Side-chain changes in a nanobody designed against a MerR family regulator

The starting design is a 118-residue nanobody (VHH) modelled against a largely helical surface of a MerR family transcriptional regulator from Actinomycetes.

Target sequence: MTPPNETRTGSDEMTIGELAARFGLATHVLRHWEAVGLLTPARRVSGRRRYDRRHLADVAIILLGKECGLSLEQLRLLATRGGDRAERHALLERHRTALRERIAAATETWTGGEAPEES

Starting nanobody sequence: EVQLVESGGGLVQPGGSLRLSCAASDYPVSILIVGWYRQAPGKGREFVAAIAMLDVTKYADSVKGRFTISRDNSKNTVYLQMNSLRAEDTAVYYCAAPHILNISETYWGQGTQVTVSS

Predicted structure:
């Protein structure tokens, strides 16, 4: 008998285990990201971390950025939604060239090695 | 689950224009990589264009100057504006994006047919 454990209405929250499982990660990875400021739970319930659907995007952003070689500072910029918008904009402008170069390299890796770079 | 849904294909005369759309679900187009590939009958899929964070773009040489990739972050949608279409552009066009956990893997849309009749 299939347990009735899926709900598409009424509950958008996930535990740390549920969020980690969606991305094939160990939970200590998400705890580490919290410790370094990349990820913040929506709230805590009886001491346990709770996440919502927006965190699916945040984890995806962090993973893609790490795959693309972005620094911790660049990852924080990507992942910090509730921070000062002026501060985020200033950080983006300060790092714009380096970010664009790394993003271009990741795009080349994904698209299979057409070499648009001039060497 | 990640879904990519293409639309906007059709029949057009040489020299004409079409705009393709790719609506994404569970894949934020504002900060990840999304692209277009195409496949003509009897050929493999070939890269057309991609857009990534900070508006980094890449185009296949065969479409540079004729095609423009763009996005609307509020609609989580990527567009391919195709101008000066040629018979060689006839293909099924696929929206595509790298898998979040493994950039060597790709999510694919269902495809939309573009036919340029000479």
């Amino acid at each position: 008998m299939t347990p009735p454990n899926e709900t598409r209405t009424g509950s958008d929250e996930m535990t740390i285990g549920e969020l980690a499982a969606r991305f094939g990660l160990a939970t200590h990875v998400l705890r580490h990201w919290e410790a370094v400021g990349l990820l913040t739970p929506a709230r805590r319930v009886s001491g346990r971390r709770r996440y919502d659907r927006r965190h699916l995007a945040d984890v995806a952003i962090i993973l893609l950025g790490k795959e693309c070689g972005l620094s911790l500072e660049q990852l924080r910029l990507l992942a910090t939604r509730g921070g000062d918008r002026a501060e985020r904009h200033a950080l983006l402008e300060r790092h714009r060239t380096a970010l664009r170069e790394r993003i271009a390299a990741a795009t080349e890796t994904w698209t299979g090695g057409e070499a648009p770079e001039e060497s | 689950e990640v879904q990519l849904v293409e639309s906007g294909g059709g029949l057009v005369q040489p020299g004409g224009s079409l705009r393709l759309s790719c609506a994404a679900s569970d894949y934020p187009v504002s900060i990840l990589i999304v692209g277009w590939y195409r496949q003509a009958p009897g050929k493999g899929r070939e890269f057309v264009a991609a857009i990534a964070m900070l508006d980094v773009t890449k185009y296949a040489d065969s479409v540079k100057g004729r095609f423009t990739i763009s996005r609307d972050n509020s609609k989580n949608t990527v567009y391919l504006q195709m101008n000066s279409l040629r018979a060689e552009d006839t293909a099924v066009y696929y929206c595509a994006a790298p898998h979040i956990l493994n950039i060597s893997e790709t999510y694919w849309g269902q495809g939309t047919q573009v036919t340029v009749s000479s």

All structures and outcomes here come from computation, and no affinity has been measured. Numbering is sequential along each chain, without an antibody numbering scheme.

The binder's CDR2 lies along the target helix carrying L99, R100, I103 and A104, and its K58 forms a salt bridge with target E108. Binder I33, Y37, A96, P98, I103 and T106 surround target W110. In CDR1, P28 and I31 meet target A57 and I61, while in CDR3, I100 and L101 rest on target F23. Each variant is compared with the parent sequence, meaning the best design up to that point.

The first variant changes V to Y at position 34, V to L at 56 and I to P at 103, and its predicted binding is weaker than the parent's. In the parent, binder V56 lies against target R100, I103 and A104, binder I103 contacts target W110, and V34 only grazes that tryptophan. The variant cannot be placed reliably. Added bulk or a proline-constrained CDR3 could each be responsible.

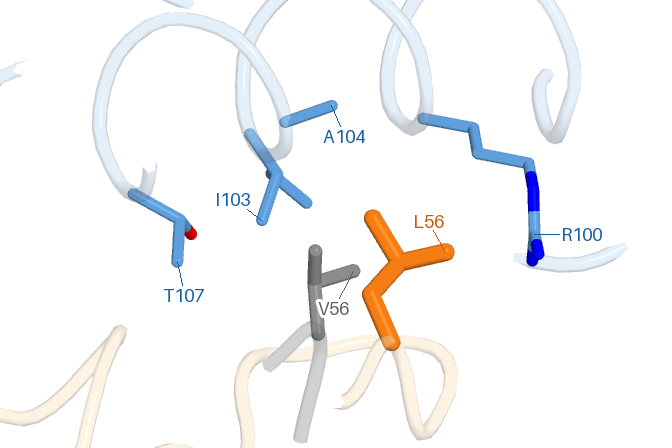
V to L at binder position 56 beside target R100, I103, A104 and T107, with the old side chain gray, the new one orange and target residues blue. In every panel, a dashed line is a polar contact in that particular model; the text counts only contacts that most of the models share.

With A to L at position 96, A to F at 97 and P to L at 98, the complex is expected to be much less stable. Binder A96 and P98 originally sit against target W110, with A97 at its edge. No dependable binding arrangement emerges, possibly because three larger side chains crowd the space the indole ring occupies.

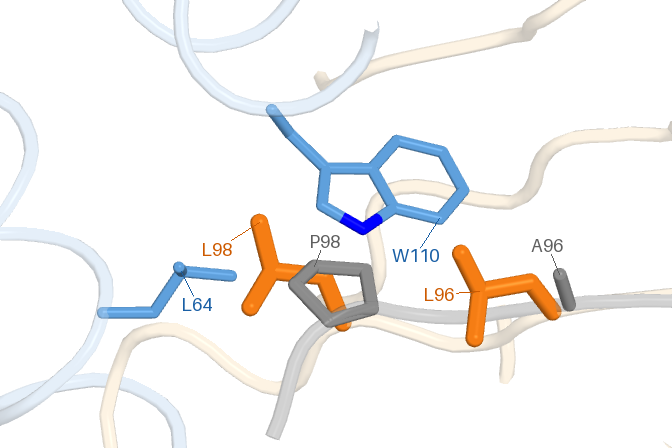
P to L at position 98 and A to L at 96, overlaid on the earlier pose near target L64 and W110.

Changing V to Q at position 56, A to M at 96 and L to T at 101 greatly loosens the predicted hold on the target. Two nonpolar binder residues become polar, one facing the helix around target I103 and one facing target F23, while a long side chain replaces the alanine beside target W110. Without a reliable model of the complex, these effects cannot be separated.

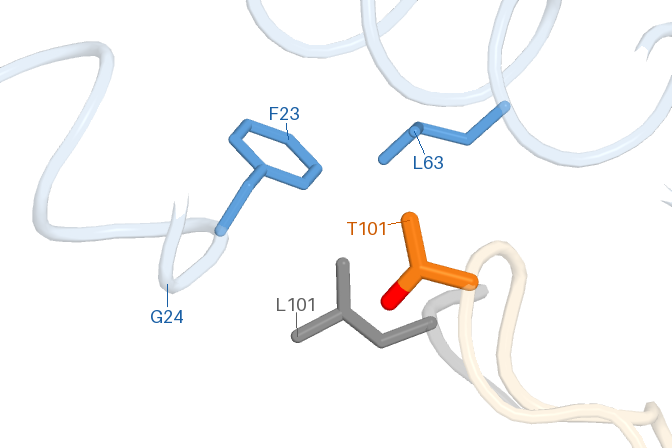
L to T at position 101, overlaid on the earlier pose near target F23, G24 and L63.

For the variant with P to G at position 98, N to L at 102 and I to N at 103, predicted binding is stronger. Binder L102 lies against target F23, where the asparagine had no lasting contact, although G98 and N103 largely give up target W110. The binder repositions: its I100 leaves F23, and its CDR1 reaches target R22 and R53. Leucine suits an aromatic neighbour and glycine may let the loop adjust, but neither is tested alone. All three changes are carried forward.

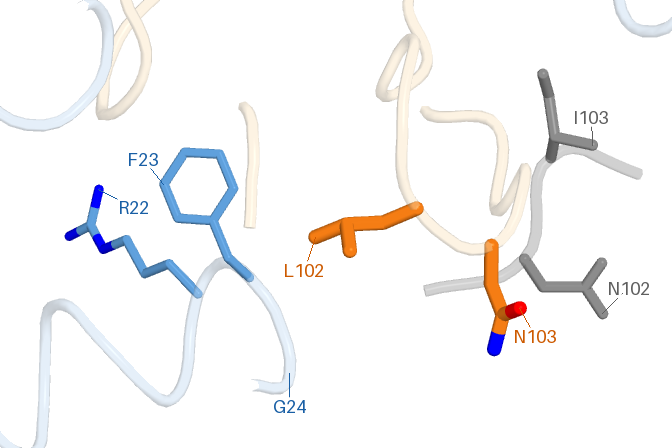
I to N at position 103 and N to L at 102 near target R22, F23 and G24, with the old binder overlaid on the new pose.

If the binder acquires G to F at position 35, A to P at 52 and T to I at 106, the modelled complex becomes far less stable. Binder G35 and A52 only brush the target, whereas T106 both contacts and hydrogen-bonds to target W110. Isoleucine cannot make that bond, and the other two changes may disturb tight spaces, but there is no trustworthy pose to confirm either idea.

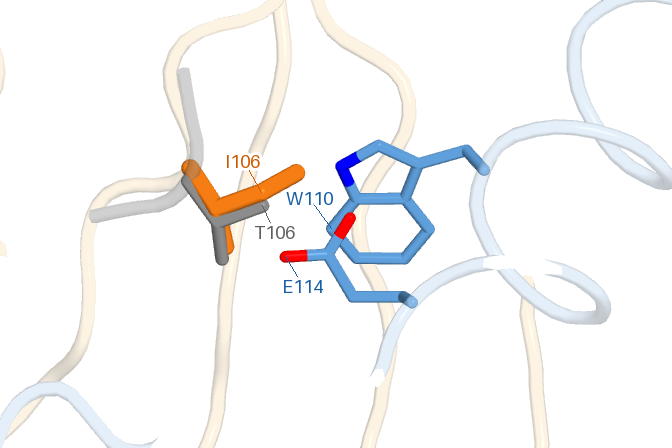
T to I at position 106, overlaid on the earlier pose near target W110 and E114.

A single change, H to V at position 99, tightens the computed hold. The histidine only skims target R22, whereas the valine settles against target L56, a plausible gain in hydrophobic contact. The binder also moves, so that its Y27 trades target R22 for R53 and its E1 gains a backbone hydrogen bond to target D12. V99 joins the parent sequence.

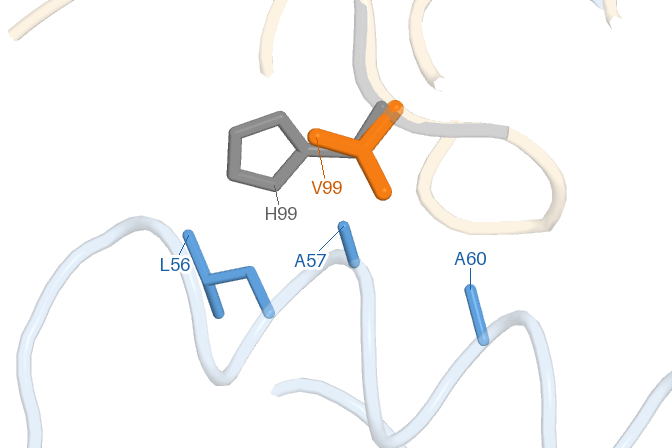
H to V at position 99 near target L56, A57 and A60, with the old binder overlaid on the new pose.

The variant with N to Y at position 103 is predicted to bind about as well as the parent. The asparagine lies at the fringe of target T109 and W110, and the tyrosine finds no consistent partner, so its ring seems to add nothing. Binder Y27 loses its contacts with target R53 at no evident cost. The parent keeps N103.

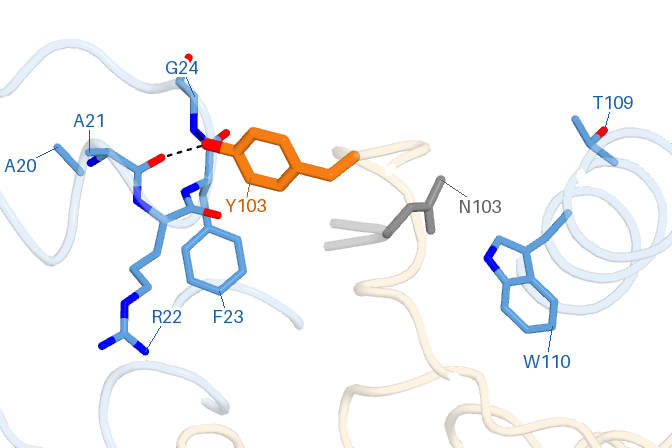
N to Y at position 103, shown with target A20 through G24, T109 and W110.

Given Y to W at position 27, K to N at 58, A to G at 96 and N to S at 103, the complex is expected to be less stable. In a shifted pose, binder W27 spreads over target R22, F23 and L56. However, N58 loses the lysine's salt bridge to target E108 and hydrogen bond to T111, G96 hardly reaches target W110, and S103 has no regular contact. These losses may outweigh what the larger ring gains.

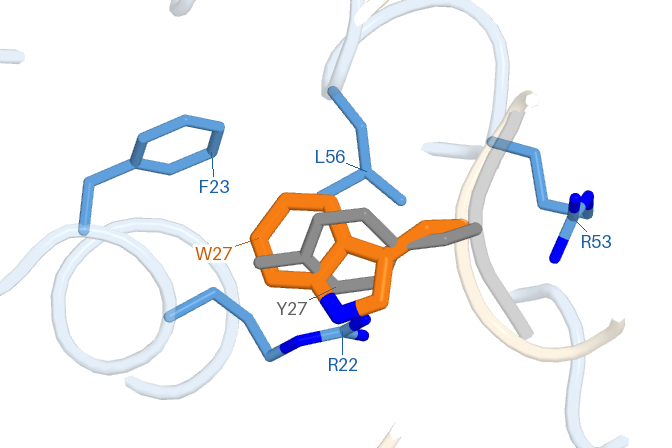
Y to W at position 27 near target R22, F23, R53 and L56, with the old binder overlaid on the new pose.

Changing L to V at position 54 loosens the predicted hold. Binder L54 contacts target L92, L99, R100 and I103. Valine preserves the backbone hydrogen bond to R100 and still touches R100 and I103, but misses both leucines, and the binder shifts. Being nonpolar appears insufficient here without the length to reach those residues.

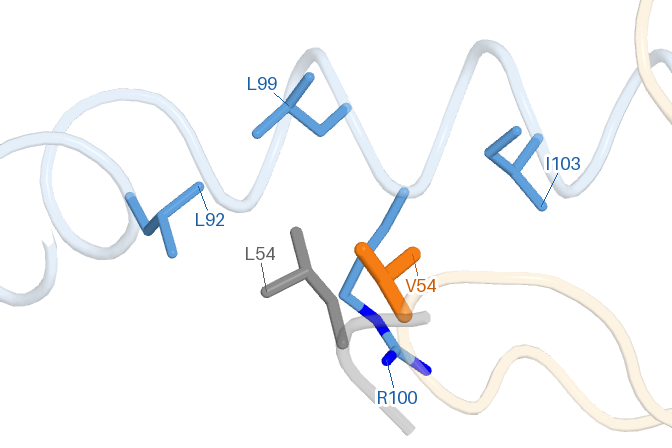
L to V at position 54 beside target L92, L99, R100 and I103.

The next variant carries S to E at position 30, M to F at 53, I to L at 100 and S to K at 104, and its predicted binding is stronger. Binder F53 adds target L64 to the methionine's contacts with I61 and I103. Binder K104 hydrogen-bonds to the backbone of target A21 and R22, where serine had no stable partner. Binder L100 keeps target I103 but drops A106, and position 30 stays out of contact. As the pose adjusts, binder Y27 returns to target R22 and P28 gains R53 and L56. Fuller hydrophobic packing and the lysine's reach are likely contributors, though neither is isolated. All four changes are retained.

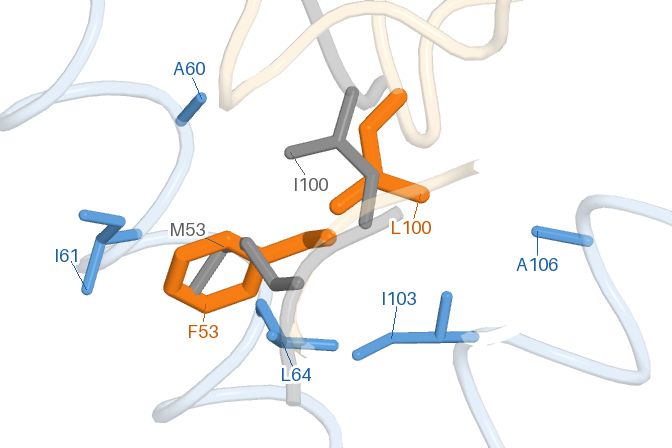
M to F at position 53 and I to L at 100, among target A60, I61, L64, I103 and A106.

With Y to R at position 27, A to V at 97 and N to M at 103, the modelled complex is much less stable. Binder Y27 had rested on target R22 and L56, whereas the arginine sits near the like charge of target R54. Binder M103 gains target T109 and W110, and V97 remains peripheral, but P28 loses target R53, L56 and A57. Charge repulsion may be displacing CDR1.

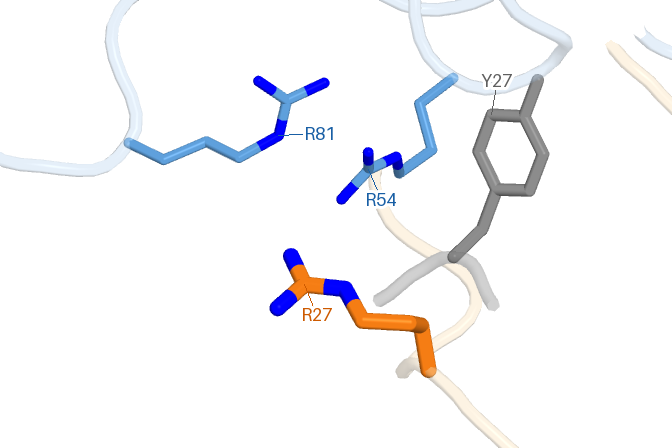
Y to R at position 27 near target R54 and R81, with the old binder overlaid on the new pose.

On its own, K to L at position 58 makes the computed hold far looser. Leucine can reproduce neither the salt bridge to target E108 nor the hydrogen bond to T111. It lies instead against target R100, I103 and A104, as the binder slides and CDR1 loses contacts with target L56 and A57. The lysine therefore seems to fix the binder's position along the helix, consistent with the earlier asparagine-containing variant.

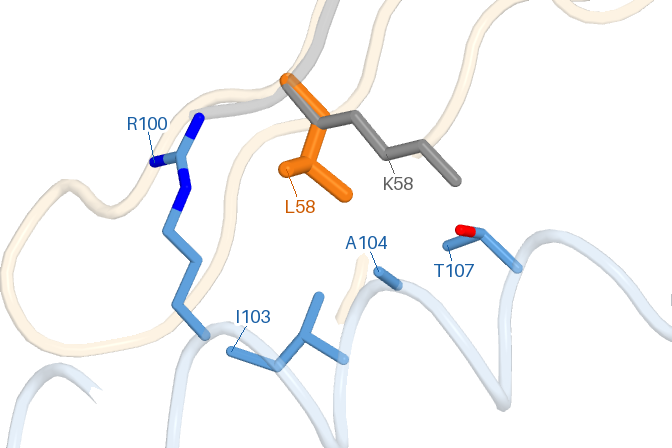
K to L at position 58 near target R100, I103, A104 and T107, with the old binder overlaid on the new pose.

For Y to F at position 27, G to S at 35, L to K at 54 and V to M at 99, predicted binding is far weaker. No reliable pose is found. In the parent, binder Y27 contacts target R22 and L56, while G35 and V99 make only slight contact. Lysine at 54 is a plausible culprit, since it would bring a positive charge to the nonpolar target L99 and I103, next to R100.

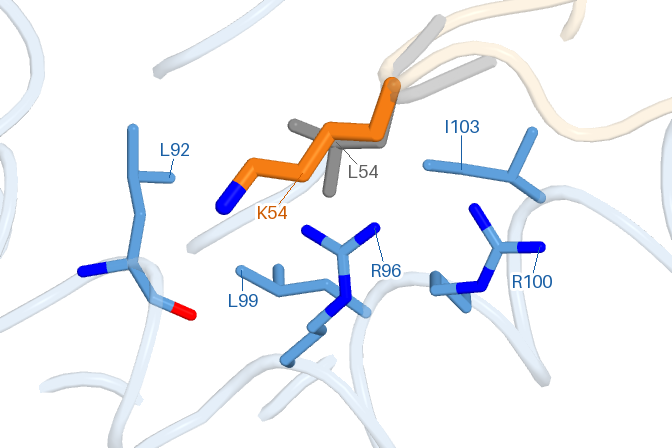
L to K at position 54, overlaid on the earlier pose near target L92, R96, L99, R100 and I103.

Should the binder take I to V at position 33, F to I at 53, G to L at 98 and L to T at 102, the complex is expected to be far less stable. Binder V33 keeps target W110 but loses A106 and T107, and I53 keeps target L64 but loses I61 and I103. Binder L98 gains W110, and T102 still meets target F23. The smaller side chains at 33 and 53 may leave the interface underfilled.

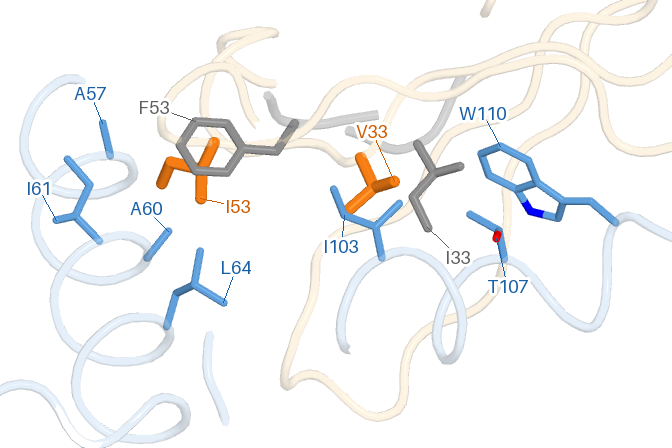
F to I at position 53 and I to V at 33, with target A57, A60, I61, L64, I103, T107 and W110.

Changing L to F at position 100 loosens the modelled hold. The ring contacts target L64 in place of the leucine's partner, target I103, and binder P28 loses target R53 and A57. The branched aliphatic residues seen here may fit better than a rigid ring, which seems to disturb CDR1.

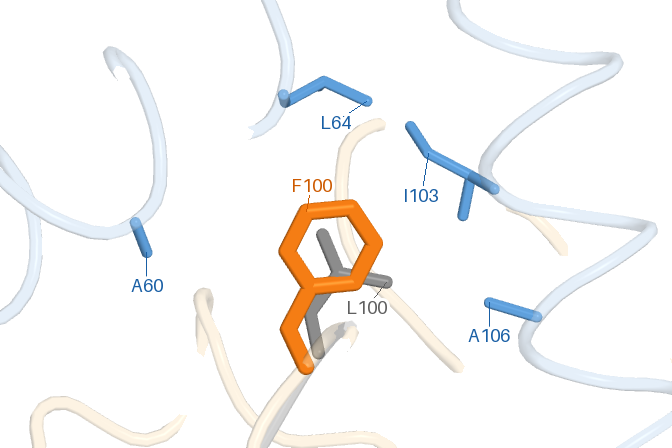
L to F at position 100 beside target A60, L64, I103 and A106.

The variant with F to M at position 53, L to P at 102, K to S at 104 and T to S at 106 is predicted to bind much more weakly. Binder M53 keeps target I103 but exchanges I61 and L64 for L92. Binder P102 leaves target F23, S104 lacks the lysine's hydrogen bonds, and S106 retains the bond to target W110 without the packing. The decline may reflect several losses together.

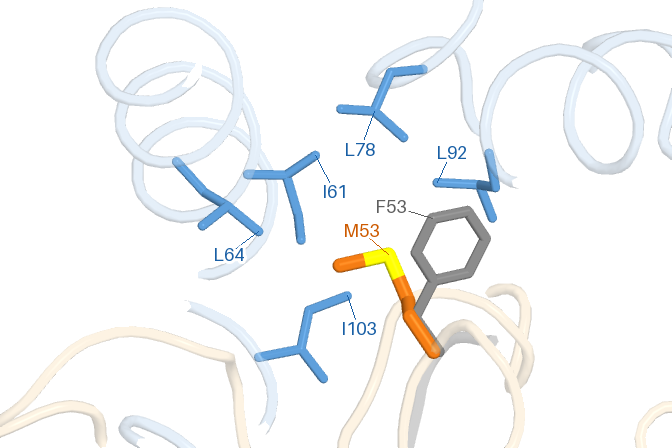
F to M at position 53 near target I61, L64, L78, L92 and I103, with the old binder overlaid on the new pose.

With T to L at position 106, the complex is expected to be less stable. Leucine still lies against target W110 and also reaches A115, but has no hydroxyl to hydrogen-bond to the tryptophan. The extra nonpolar contact apparently does not repay the lost bond.

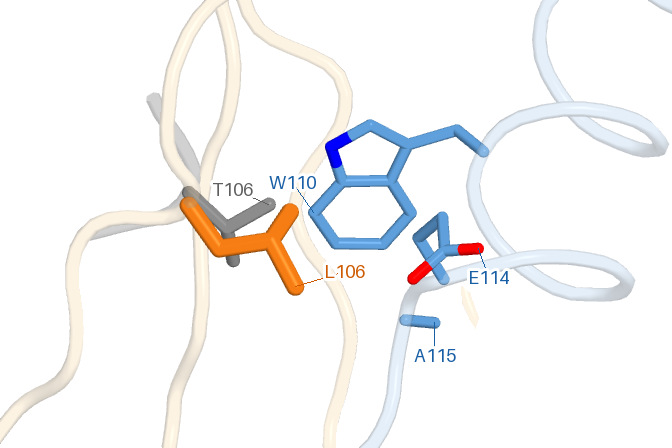
T to L at position 106 beside target W110, E114 and A115.

Changing A to I at position 52 sharply loosens the predicted hold. The alanine only grazes target I103 and T107, yet the isoleucine variant has no dependable pose. Light contact need not mean spare room: a larger residue may obstruct the helix or distort CDR2, which would also fit the earlier proline-containing variant.

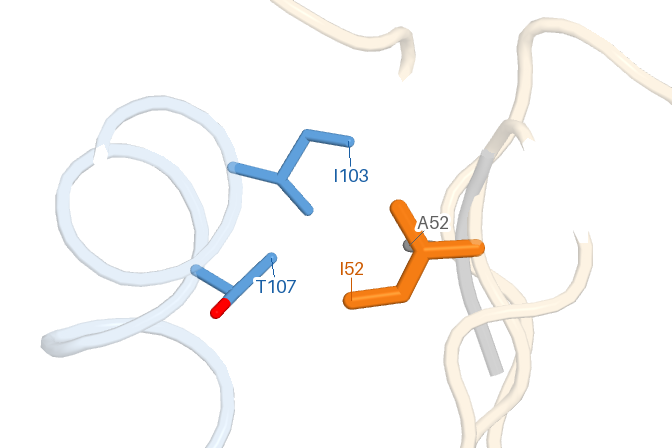
A to I at position 52 beside target I103 and T107.

The best design overall is predicted to bind far better than the starting nanobody, with a confidently modelled interface. It carries S to E at position 30, M to F at 53, P to G at 98, H to V at 99, I to L at 100, N to L at 102, I to N at 103 and S to K at 104.

Final nanobody sequence: EVQLVESGGGLVQPGGSLRLSCAASDYPVEILIVGWYRQAPGKGREFVAAIAFLDVTKYADSVKGRFTISRDNSKNTVYLQMNSLRAEDTAVYYCAAGVLLLNKETYWGQGTQVTVSS

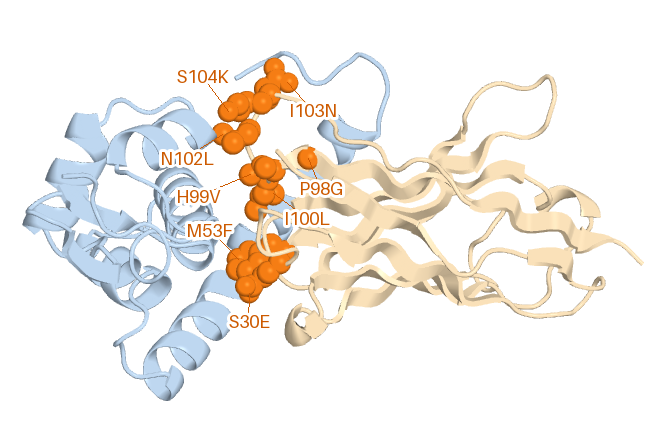
The whole final complex, with the target pale blue, the binder pale orange and side chains that differ from the start as orange spheres.

The predictions favor a closely fitted hydrophobic interface with a few polar anchors. Around target I103, the binder does best with leucine at 54, long enough to reach target L99, alongside F53, V56 and L100. Binder L101 covers target L63, L64 and R102, L102 meets target F23, and Y27, P28 and I31 span target R22 and the helix from R53 to A60. Target W110 is held by binder I33, Y37, A96 and T106. The favored polar residues are lysine at 58 for target E108 and T111, threonine at 106 for W110 and, less certainly, lysine at 104 for the backbone of A21 and R22. Valine is preferred to histidine at binder position 99.

Single changes in the binder argue against enlarging A52, shortening L54, placing a ring at 100 or making K58 or T106 nonpolar. Combined changes suggest, more tentatively, avoiding bulk at binder positions 35 and 96 to 98, smaller residues at 33 and 53, and positive charge at 27 or 54, where target arginines lie close by.